A methionine offers its greasy side chain among the largely polar loops of this site, on a leucine-rich repeat domain-containing protein from Bacteroides salyersiae. The binder is a nanobody. Every structure and every shift in binding described here comes from computation, with nothing measured.

The target: MSGYGPFEGCNNLKKVVIGNGLTDLTGSIFQGKTNLTEVILGENITTIGSSCFMGCTGLEKITLPKKLRNINGAAFLGCSNLRTIEMPDSLRTLKDQVFEGCGNLQSIILADSLTGEIGNRAFYNCKSLTTITIPDKAESIGQYVFSGCSALEEIIIGNGVKSISGYGPFEGCNNLKKVVIGNGLTDLTGSIFQGKTNL

The starting nanobody: EVQLVESGGGLVQAGGSLRLSCAASGFTLSEVATYWYRQAPGKEREWVAAISPQRYTSYADSVKGRFTISRDNSKNTVYLQMNSLKPEDTAVYYCNVRIDLPDGDEEKYWGQGTQVTVSS

Backbone model:
Amino acid sequence: MSGYGPFEGCNNLKKVVIGNGLTDLTGSIFQGKTNLTEVILGENITTIGSSCFMGCTGLEKITLPKKLRNINGAAFLGCSNLRTIEMPDSLRTLKDQVFEGCGNLQSIILADSLTGEIGNRAFYNCKSLTTITIPDKAESIGQYVFSGCSALEEIIIGNGVKSISGYGPFEGCNNLKKVVIGNGLTDLTGSIFQGKTNL
Amino acid sequence: EVQLVESGGGLVQAGGSLRLSCAASGFTLSEVATYWYRQAPGKEREWVAAISPQRYTSYADSVKGRFTISRDNSKNTVYLQMNSLKPEDTAVYYCNVRIDLPDGDEEKYWGQGTQVTVSS
């Protein structure tokens, strides 16, 4: 598949510069652009659309605009060479599968403004991620969020988290050594940490 | 108006197969991600499988290798092929679509569900 939307067939796309006129990146616009390595986003972008950078395997880094509020489902799914990403302070949502398969992502700092549910599989198979803090305004952790995060050693769960799904949020986190659970959690199922011998 | 209708559920012996269908009207399934969920009595609704508009597929570890999600654009229908069924797969199966709205909001549409019962 050569791509979708206005850049269908532009398989050698290496650099994209988006001016300041856009507020939303359309879903899938750069999906599958495996040679895309340099992306400069306009400063007024508030939403990265669903699957926007899905399968951008050449992308090693990206600077998110300071006004970004929303990263829609699967936006960076399969960005297997993405190493670091700093979340802007304005980020409000992190939807399903956003960083699924980002196997080289070593660290991420989630914005304190992040609310709601951390979407299902948001960090599925982030195999290089070693630590993460769930900020205090996040309200829940979805299904399989950190499944396959085999290098994860430490998680800090903020005070706003009221529920953690019983479906494998930490499946395969076999190096997990430290868990800090904030004040908001009212129900802790015993199975979510099953088999974590290094904890 | 958006409508999702599941079909294909039933009673099957362990080791058997079923194919579930989710037919959509009021929108186009090739433009959105489509999900299968399941819910056993007394349990949280479990995410099972997803298919993106570009046919990227994802599966819960409990069903990987046994279940296959697919889409037929000409029928505006998503399928869940379920092979090597186990009693643990007994649940009501729901299809779900999420449509992104401005400012990070979304609308979620659920079907009525179809019962799958796997006997030993």

Numbering runs sequentially along each chain, without an antibody scheme. Changes are always in the binder, and each design is compared with its parent, the best design so far.

## Design 1: positions 59 and 104

What happens with Tyr59Met in CDR2 and Gly104Asp in CDR3? The pair is expected to hurt. Asp104 forms salt bridges with target Arg69 and Arg92, but the backbone hydrogen bonds from position 59 to target Arg121 and from 104 to target Lys95 disappear. The pose shifts, and binder Gln54 stops packing against target Gln31. The new charge pairs apparently cannot offset this.

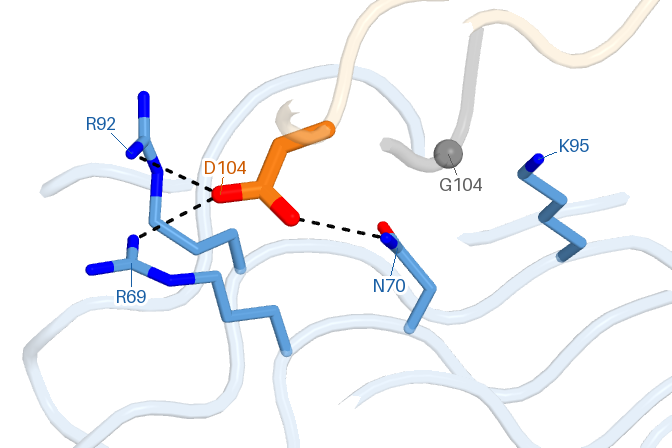
Gly104Asp near target Arg69, Asn70, Arg92 and Lys95, with the old side chain gray, the new one orange and the target blue. Throughout, dashed lines are the polar contacts of just the one model drawn; a bond that most other predictions lack is treated as absent in the text.

## Design 2: two positive charges

How do Ser58Lys in CDR2 and Gly104Arg fare? This design is predicted to bind far more weakly. In the parent, Ser58 hydrogen-bonds to target Gln97, but the variant has no reliable pose from which to read contacts. Repulsion is plausible, since target Arg121 lies near position 58 and target Arg69 and Lys95 near 104.

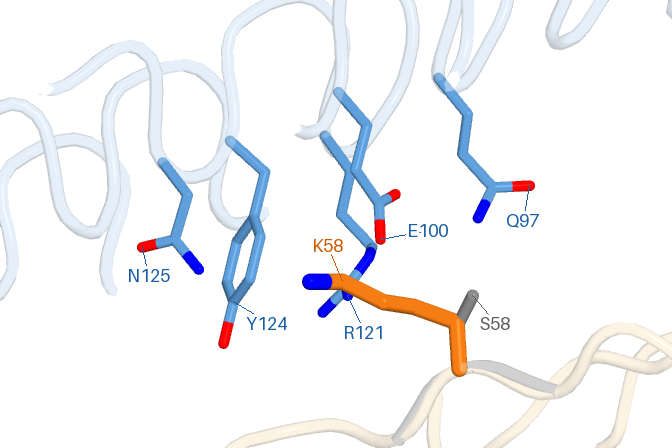
Ser58Lys laid onto the parent's pose, near target Gln97, Glu100 and Arg121.

## Design 3: trading tyrosines

And Tyr56Gln in CDR2 with Arg98Tyr in CDR3? Together they are expected to hurt. Tyr56 rests against target Leu77 and hydrogen-bonds to target Glu100; Gln56 gives up both and lies against target Met54. At 98, a salt bridge to target Asp96 becomes a hydrogen bond. Either the lost ring or the lost charge could be responsible.

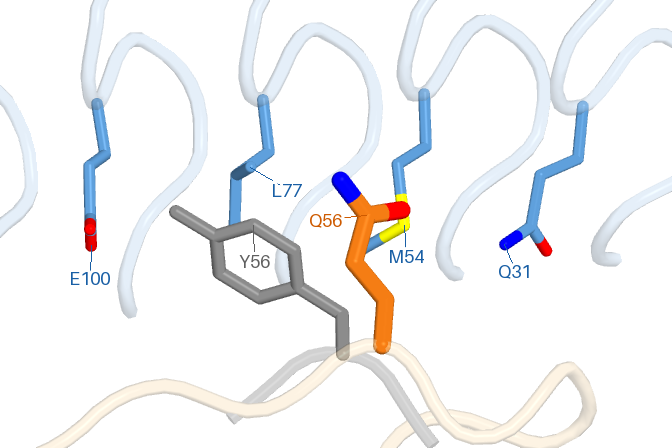
Tyr56Gln among target Gln31, Met54, Leu77 and Glu100.

## Design 4: positions 54 and 56

What about Gln54Lys and Tyr56Phe, both in CDR2? The design is predicted to bind more tightly, and becomes the parent. Lys54 still packs against target Tyr4 and Gln31, exchanging hydrogen bonds to target Ser28 and Gln31 for a salt bridge with target Glu8. Phe56, lacking a hydroxyl, leaves target Glu100 and Leu77 to settle on target Met54, as does binder Ser52. Paired charges and a nonpolar ring against methionine are both plausible gains.

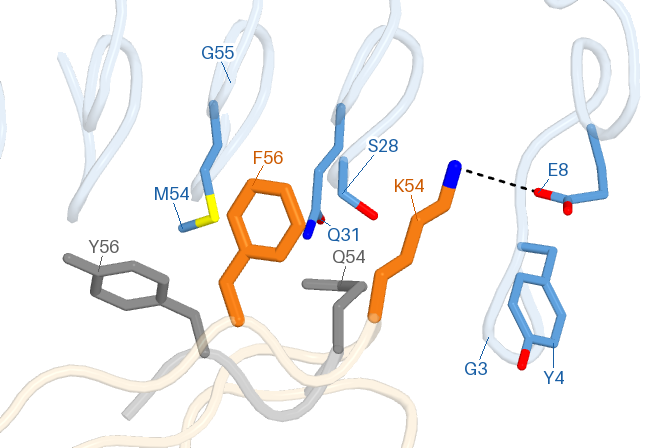
Gln54Lys and Tyr56Phe with target Tyr4, Glu8, Gln31 and Met54.

## Design 5: positions 30 and 98

What follows from Ser30Ala in CDR1 and Arg98Gln? Predicted binding is essentially unchanged, so the parent stays. Position 30 only grazes the target with either residue. Gln98 gives up the salt bridge to target Asp96, which suggests that this charge pair is dispensable.

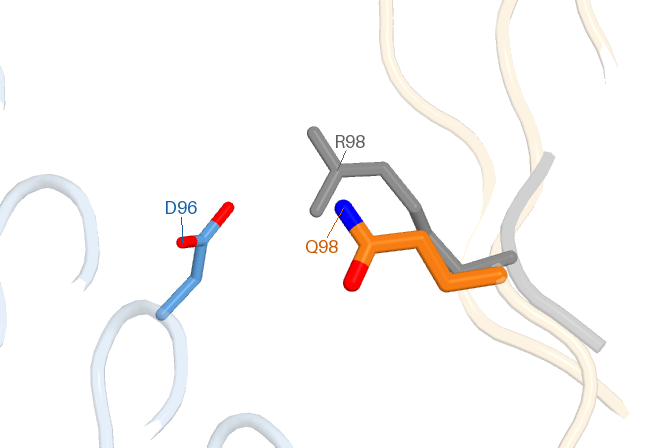
Arg98Gln beside target Asp96.

## Design 6: one carbon more

Do Ser52Thr in CDR2 and Asp103Glu in CDR3 matter? They are expected to make little difference, and neither is kept. Thr52 lies against target Met54 as serine does. The longer Glu103 loses a salt bridge to target Arg69 but retains the backbone hydrogen bond to target Asn70, so that bridge also seems expendable.

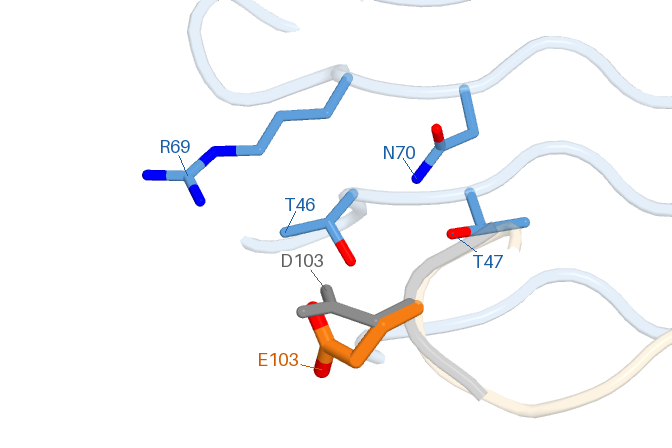
Asp103Glu near target Thr47, Arg69 and Asn70.

## Design 7: positions 58 and 100

Where do Ser58Val and, in CDR3, Asp100Ala lead? They are expected to hurt badly. Valine cannot make serine's hydrogen bond to target Gln97, and alanine cannot make aspartate's to target Ser50 and Asn72. The nanobody adopts a different pose, with Val58 against target Gln31 and Met54. The lost polar groups may have held it in register.

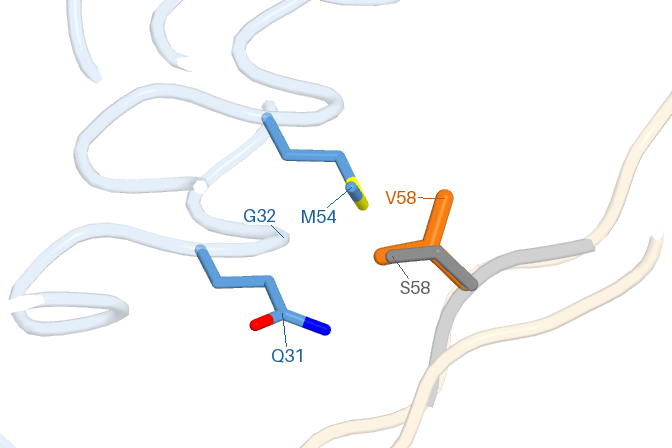
Ser58Val near target Gln31, Gly32 and Met54, with the old binder laid onto the new pose.

## Design 8: two glutamines

What if CDR2 takes Lys54Gln and Phe56Gln? The prediction is weaker binding, again in a different pose. Gln54 touches target Glu8 but cannot form a salt bridge, and Gln56 leaves target Met54 for target Lys33. This fits a role for the charge, the ring or both.

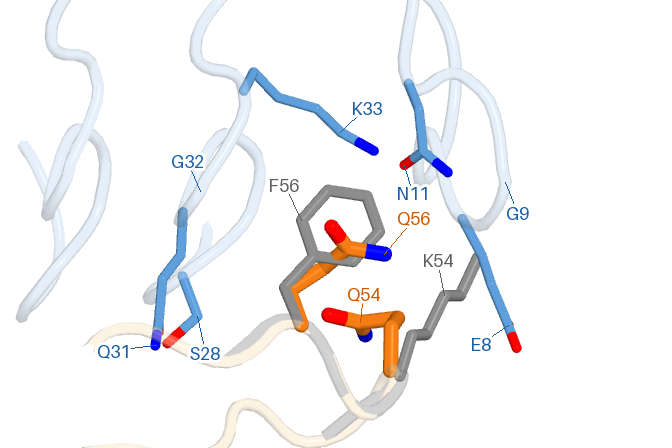
Lys54Gln and Phe56Gln near target Glu8, Gln31 and Lys33, with the old binder laid onto the new pose.

## Design 9: small side chains

How does the parent take Tyr59Ala with Gly104Ser? The variant is predicted to bind much more weakly. The backbone hydrogen bonds to target Arg121 and Lys95 go, and neighbouring binder Asp103 releases target Arg69 and Asn70. Side chains can shape backbone contacts: glycine may permit a bend that serine resists, and the ring at 59 may steady its strand.

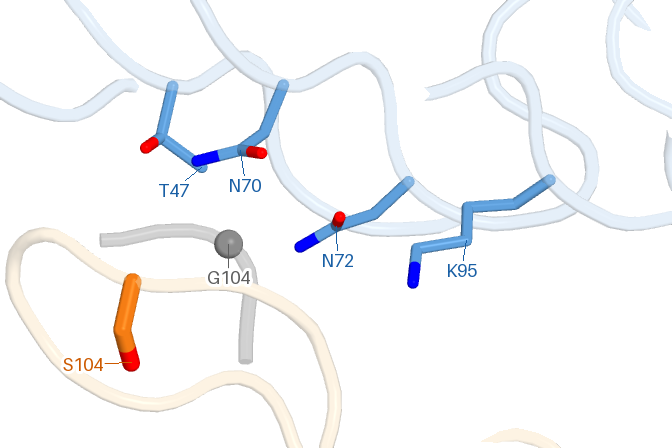
Gly104Ser among target Thr47, Asn70, Asn72 and Lys95.

## Design 10: positions 58 and 59

What do Ser58Phe and Tyr59Leu bring? They are expected to hurt. Phe58 packs against target Leu77 and Glu100 in place of the hydrogen bond to target Gln97, while Leu59 only brushes target Arg121. Contacts from binder Asp103 and Gly104 vanish too, hinting that bulk here disturbs the fit farther away.

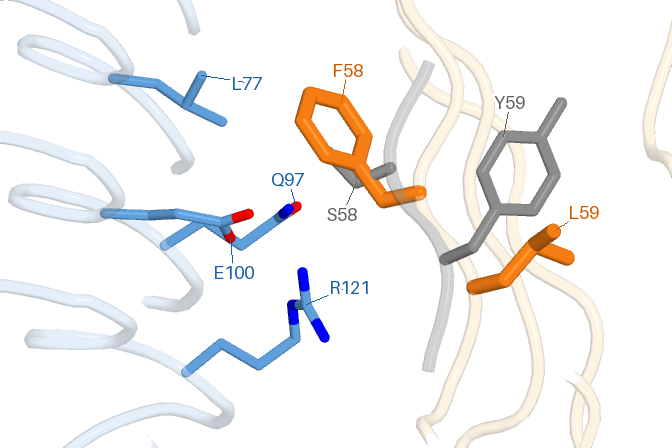
Ser58Phe and Tyr59Leu with target Leu77, Gln97, Glu100 and Arg121.

## Design 11: positions 55 and 56

What is the effect of Arg55Asn and Phe56Leu in CDR2? Binding is predicted to weaken. Neither residue at 55 holds a lasting contact, and Leu56 reaches target Leu77 as well as Met54. Binder Asp103 loses its bridge to target Arg69, but that is tolerated in design 6. The contacts do not explain this result well.

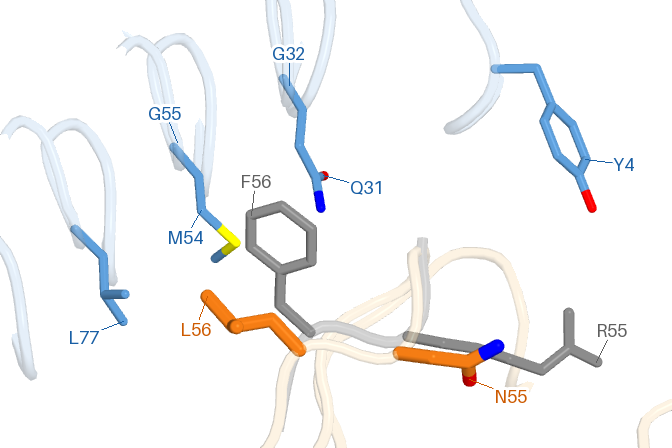
Phe56Leu and Arg55Asn near target Gln31, Met54 and Leu77.

## Design 12: positions 58 and 103

And Ser58Met with Asp103Gln? A large loss of binding is predicted. Met58 skims its target neighbours without bonding to Gln97, and Gln103 loses the links to target Arg69 and Asn70. Binder Ser52 also comes away from target Met54. The missing hydroxyl at 58 is a recurring suspect, though never tested alone.

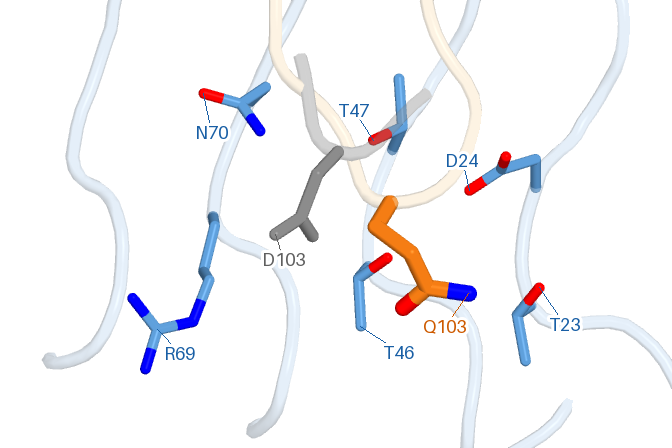
Asp103Gln near target Asp24, Thr47, Arg69 and Asn70.

## Design 13: positions 33 and 98

What comes of Ala33Leu in CDR1 with Arg98Tyr? The pair is expected to help, and this becomes the parent. Where alanine makes no lasting contact, Leu33 reaches target Gly73 and Ala74, whose small size leaves room for it. Tyr98 merely grazes target Asp96. CDR3 changes its grip: Asp103 and Gly104 lose earlier bonds, while Asp105 pairs with target Lys95 and Glu106 packs against target Asn72. Those gains also accompany Tyr98 in design 3, so leucine's packing may be what sets this design apart.

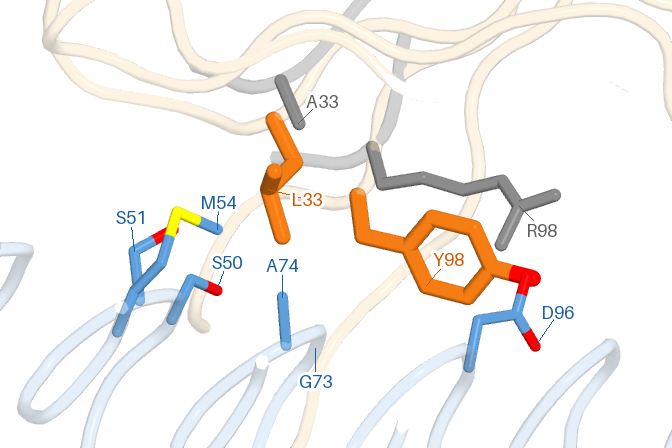
Ala33Leu and Arg98Tyr with target Gly73, Ala74 and Asp96.

## Design 14: positions 33 and 52

What happens when Leu33Ala joins Ser52Gln? The design is predicted to bind more weakly. Gln52 stays against target Met54 and trades a hydrogen bond to target Gln31 for bonds to target Ser51 and Gln97. Ala33 no longer reaches target Gly73 and Ala74. This supports a role for leucine, although glutamine may carry its own cost.

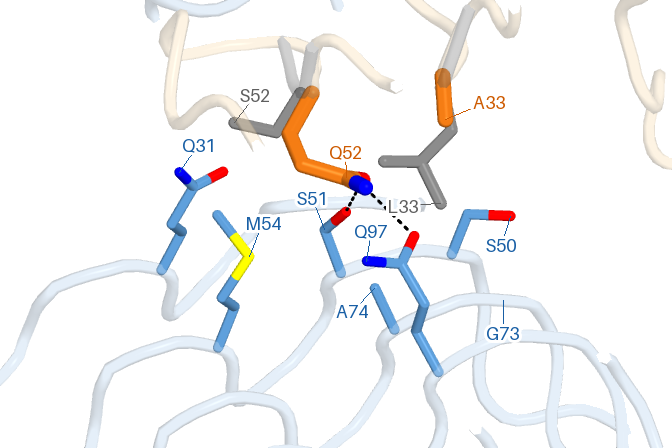
Ser52Gln and Leu33Ala with target Ser51, Met54, Gly73, Ala74 and Gln97.

## Design 15: positions 59 and 103

How about Tyr59Trp and Asp103Glu? Predicted binding holds about level, and the parent stays. Trp59 preserves the backbone hydrogen bond to target Arg121, which methionine, alanine and leucine do not, suggesting that another ring can substitute. Position 103 goes from no stable contact to only glancing ones.

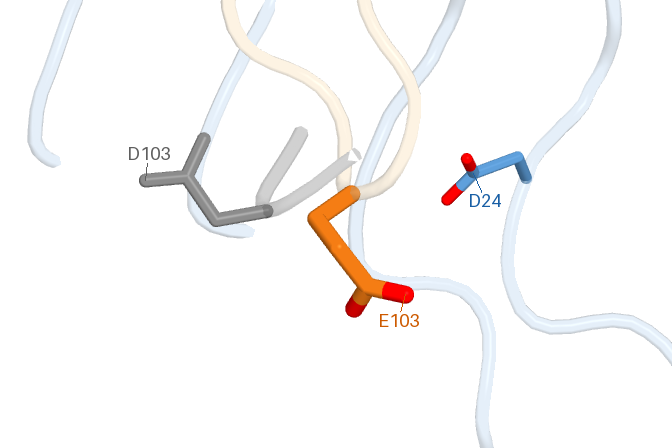
Asp103Glu near target Asp24.

## Design 16: positions 57 and 58

What do Thr57Ala and Ser58Thr do in CDR2? They are expected to help, giving a new parent. Position 57 has no stable contact before or after. Thr58 keeps the hydrogen bond to target Gln97 while adding a methyl group, and binder Phe56 now packs against target Leu77 too. CDR2 may sit more snugly, even though binder Tyr59 loses its backbone bond to target Arg121 and binder Asp100 its bond to target Asn72.

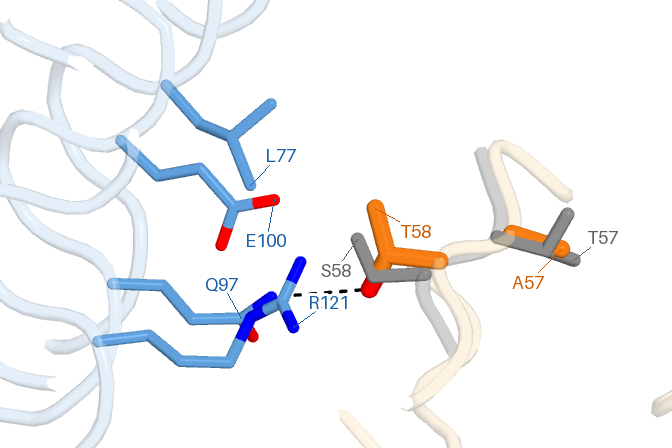
Ser58Thr and Thr57Ala near target Leu77, Gln97, Glu100 and Arg121.

## Design 17: positions 53 and 56

Where do Pro53Tyr and Phe56Leu take CDR2? Toward weaker predicted binding. Tyr53 extends proline's contact with target Ser28 to Gly27, but Leu56 holds only target Met54, losing Leu77. Binder Leu33 slips off target Ala74, and binder Tyr98 off target Asp96. Several hydrogen bonds return, apparently without making up for the lost packing.

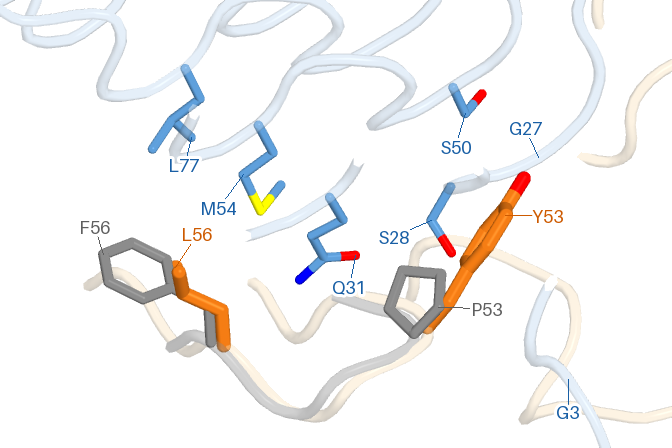
Pro53Tyr and Phe56Leu with target Gly27, Ser28, Met54 and Leu77.

## Design 18: positions 35 and 104

What of Tyr35Phe in CDR1 with Gly104Tyr? These changes are expected to hurt. Phe35 packs against target Asp96, which tyrosine only brushes. Tyr104 loses glycine's backbone hydrogen bond to target Asn72, and binder Asp105 and Glu106 let go of target Lys95, Asn72 and Gly73. Binder Lys108 gains a salt bridge to target Glu117, but the loop seems to fit better with glycine.

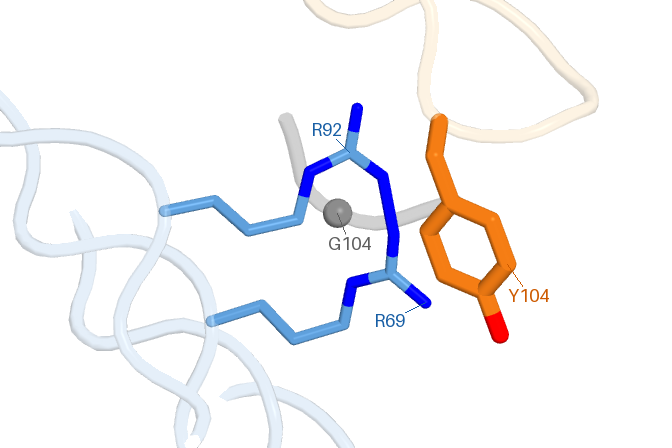
Gly104Tyr near target Arg69 and Arg92, with the old binder laid onto the new pose.

## What this target wants

The best overall is design 16, carrying Ala33Leu, Gln54Lys, Tyr56Phe, Thr57Ala, Ser58Thr and Arg98Tyr. It is predicted to bind far more tightly than the start, with a confidently modelled interface.

Its sequence: EVQLVESGGGLVQAGGSLRLSCAASGFTLSEVLTYWYRQAPGKEREWVAAISPKRFATYADSVKGRFTISRDNSKNTVYLQMNSLKPEDTAVYYCNVYIDLPDGDEEKYWGQGTQVTVSS

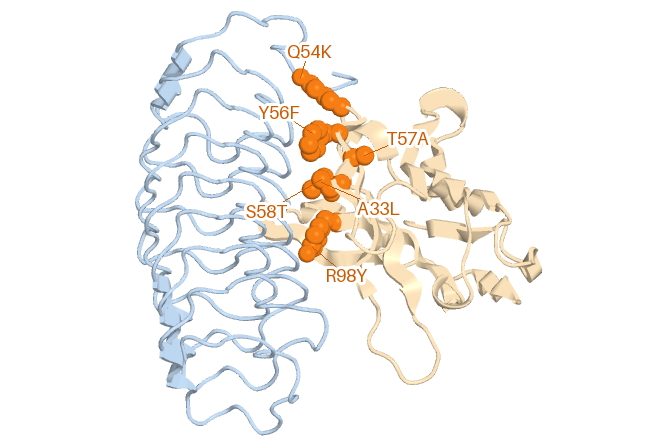
The final complex, target pale blue and binder pale orange, with side chains that differ from the start as orange spheres.

Since changes come in pairs, each position's preference is an inference. The predictions favor leucine at binder position 33 over target Gly73 and Ala74, lysine at 54 facing target Glu8, phenylalanine at 56 on target Met54 and Leu77, and a small hydroxyl side chain at 58 for target Gln97.

In CDR3 they favor glycine at 104, with Asp105 and Glu106 engaging target Lys95 and Asn72. Tyr98 packs against target Lys95 and hydrogen-bonds to target Asp96, which also pairs with binder Lys108. The unchanged framework supplies much of the remaining interface: Tyr37 bonds to target Asp96 and Asn120, Glu44 meets target Ser165 through Tyr167, Trp47 lies on target Arg121, and Asp61 bonds to target Tyr124.

The predictions argue against removing the hydroxyl at 58, putting leucine or glutamine at 56, losing the aromatic ring at 59, or adding a side chain at 104. They give little reason to chase salt bridges at the expense of these features.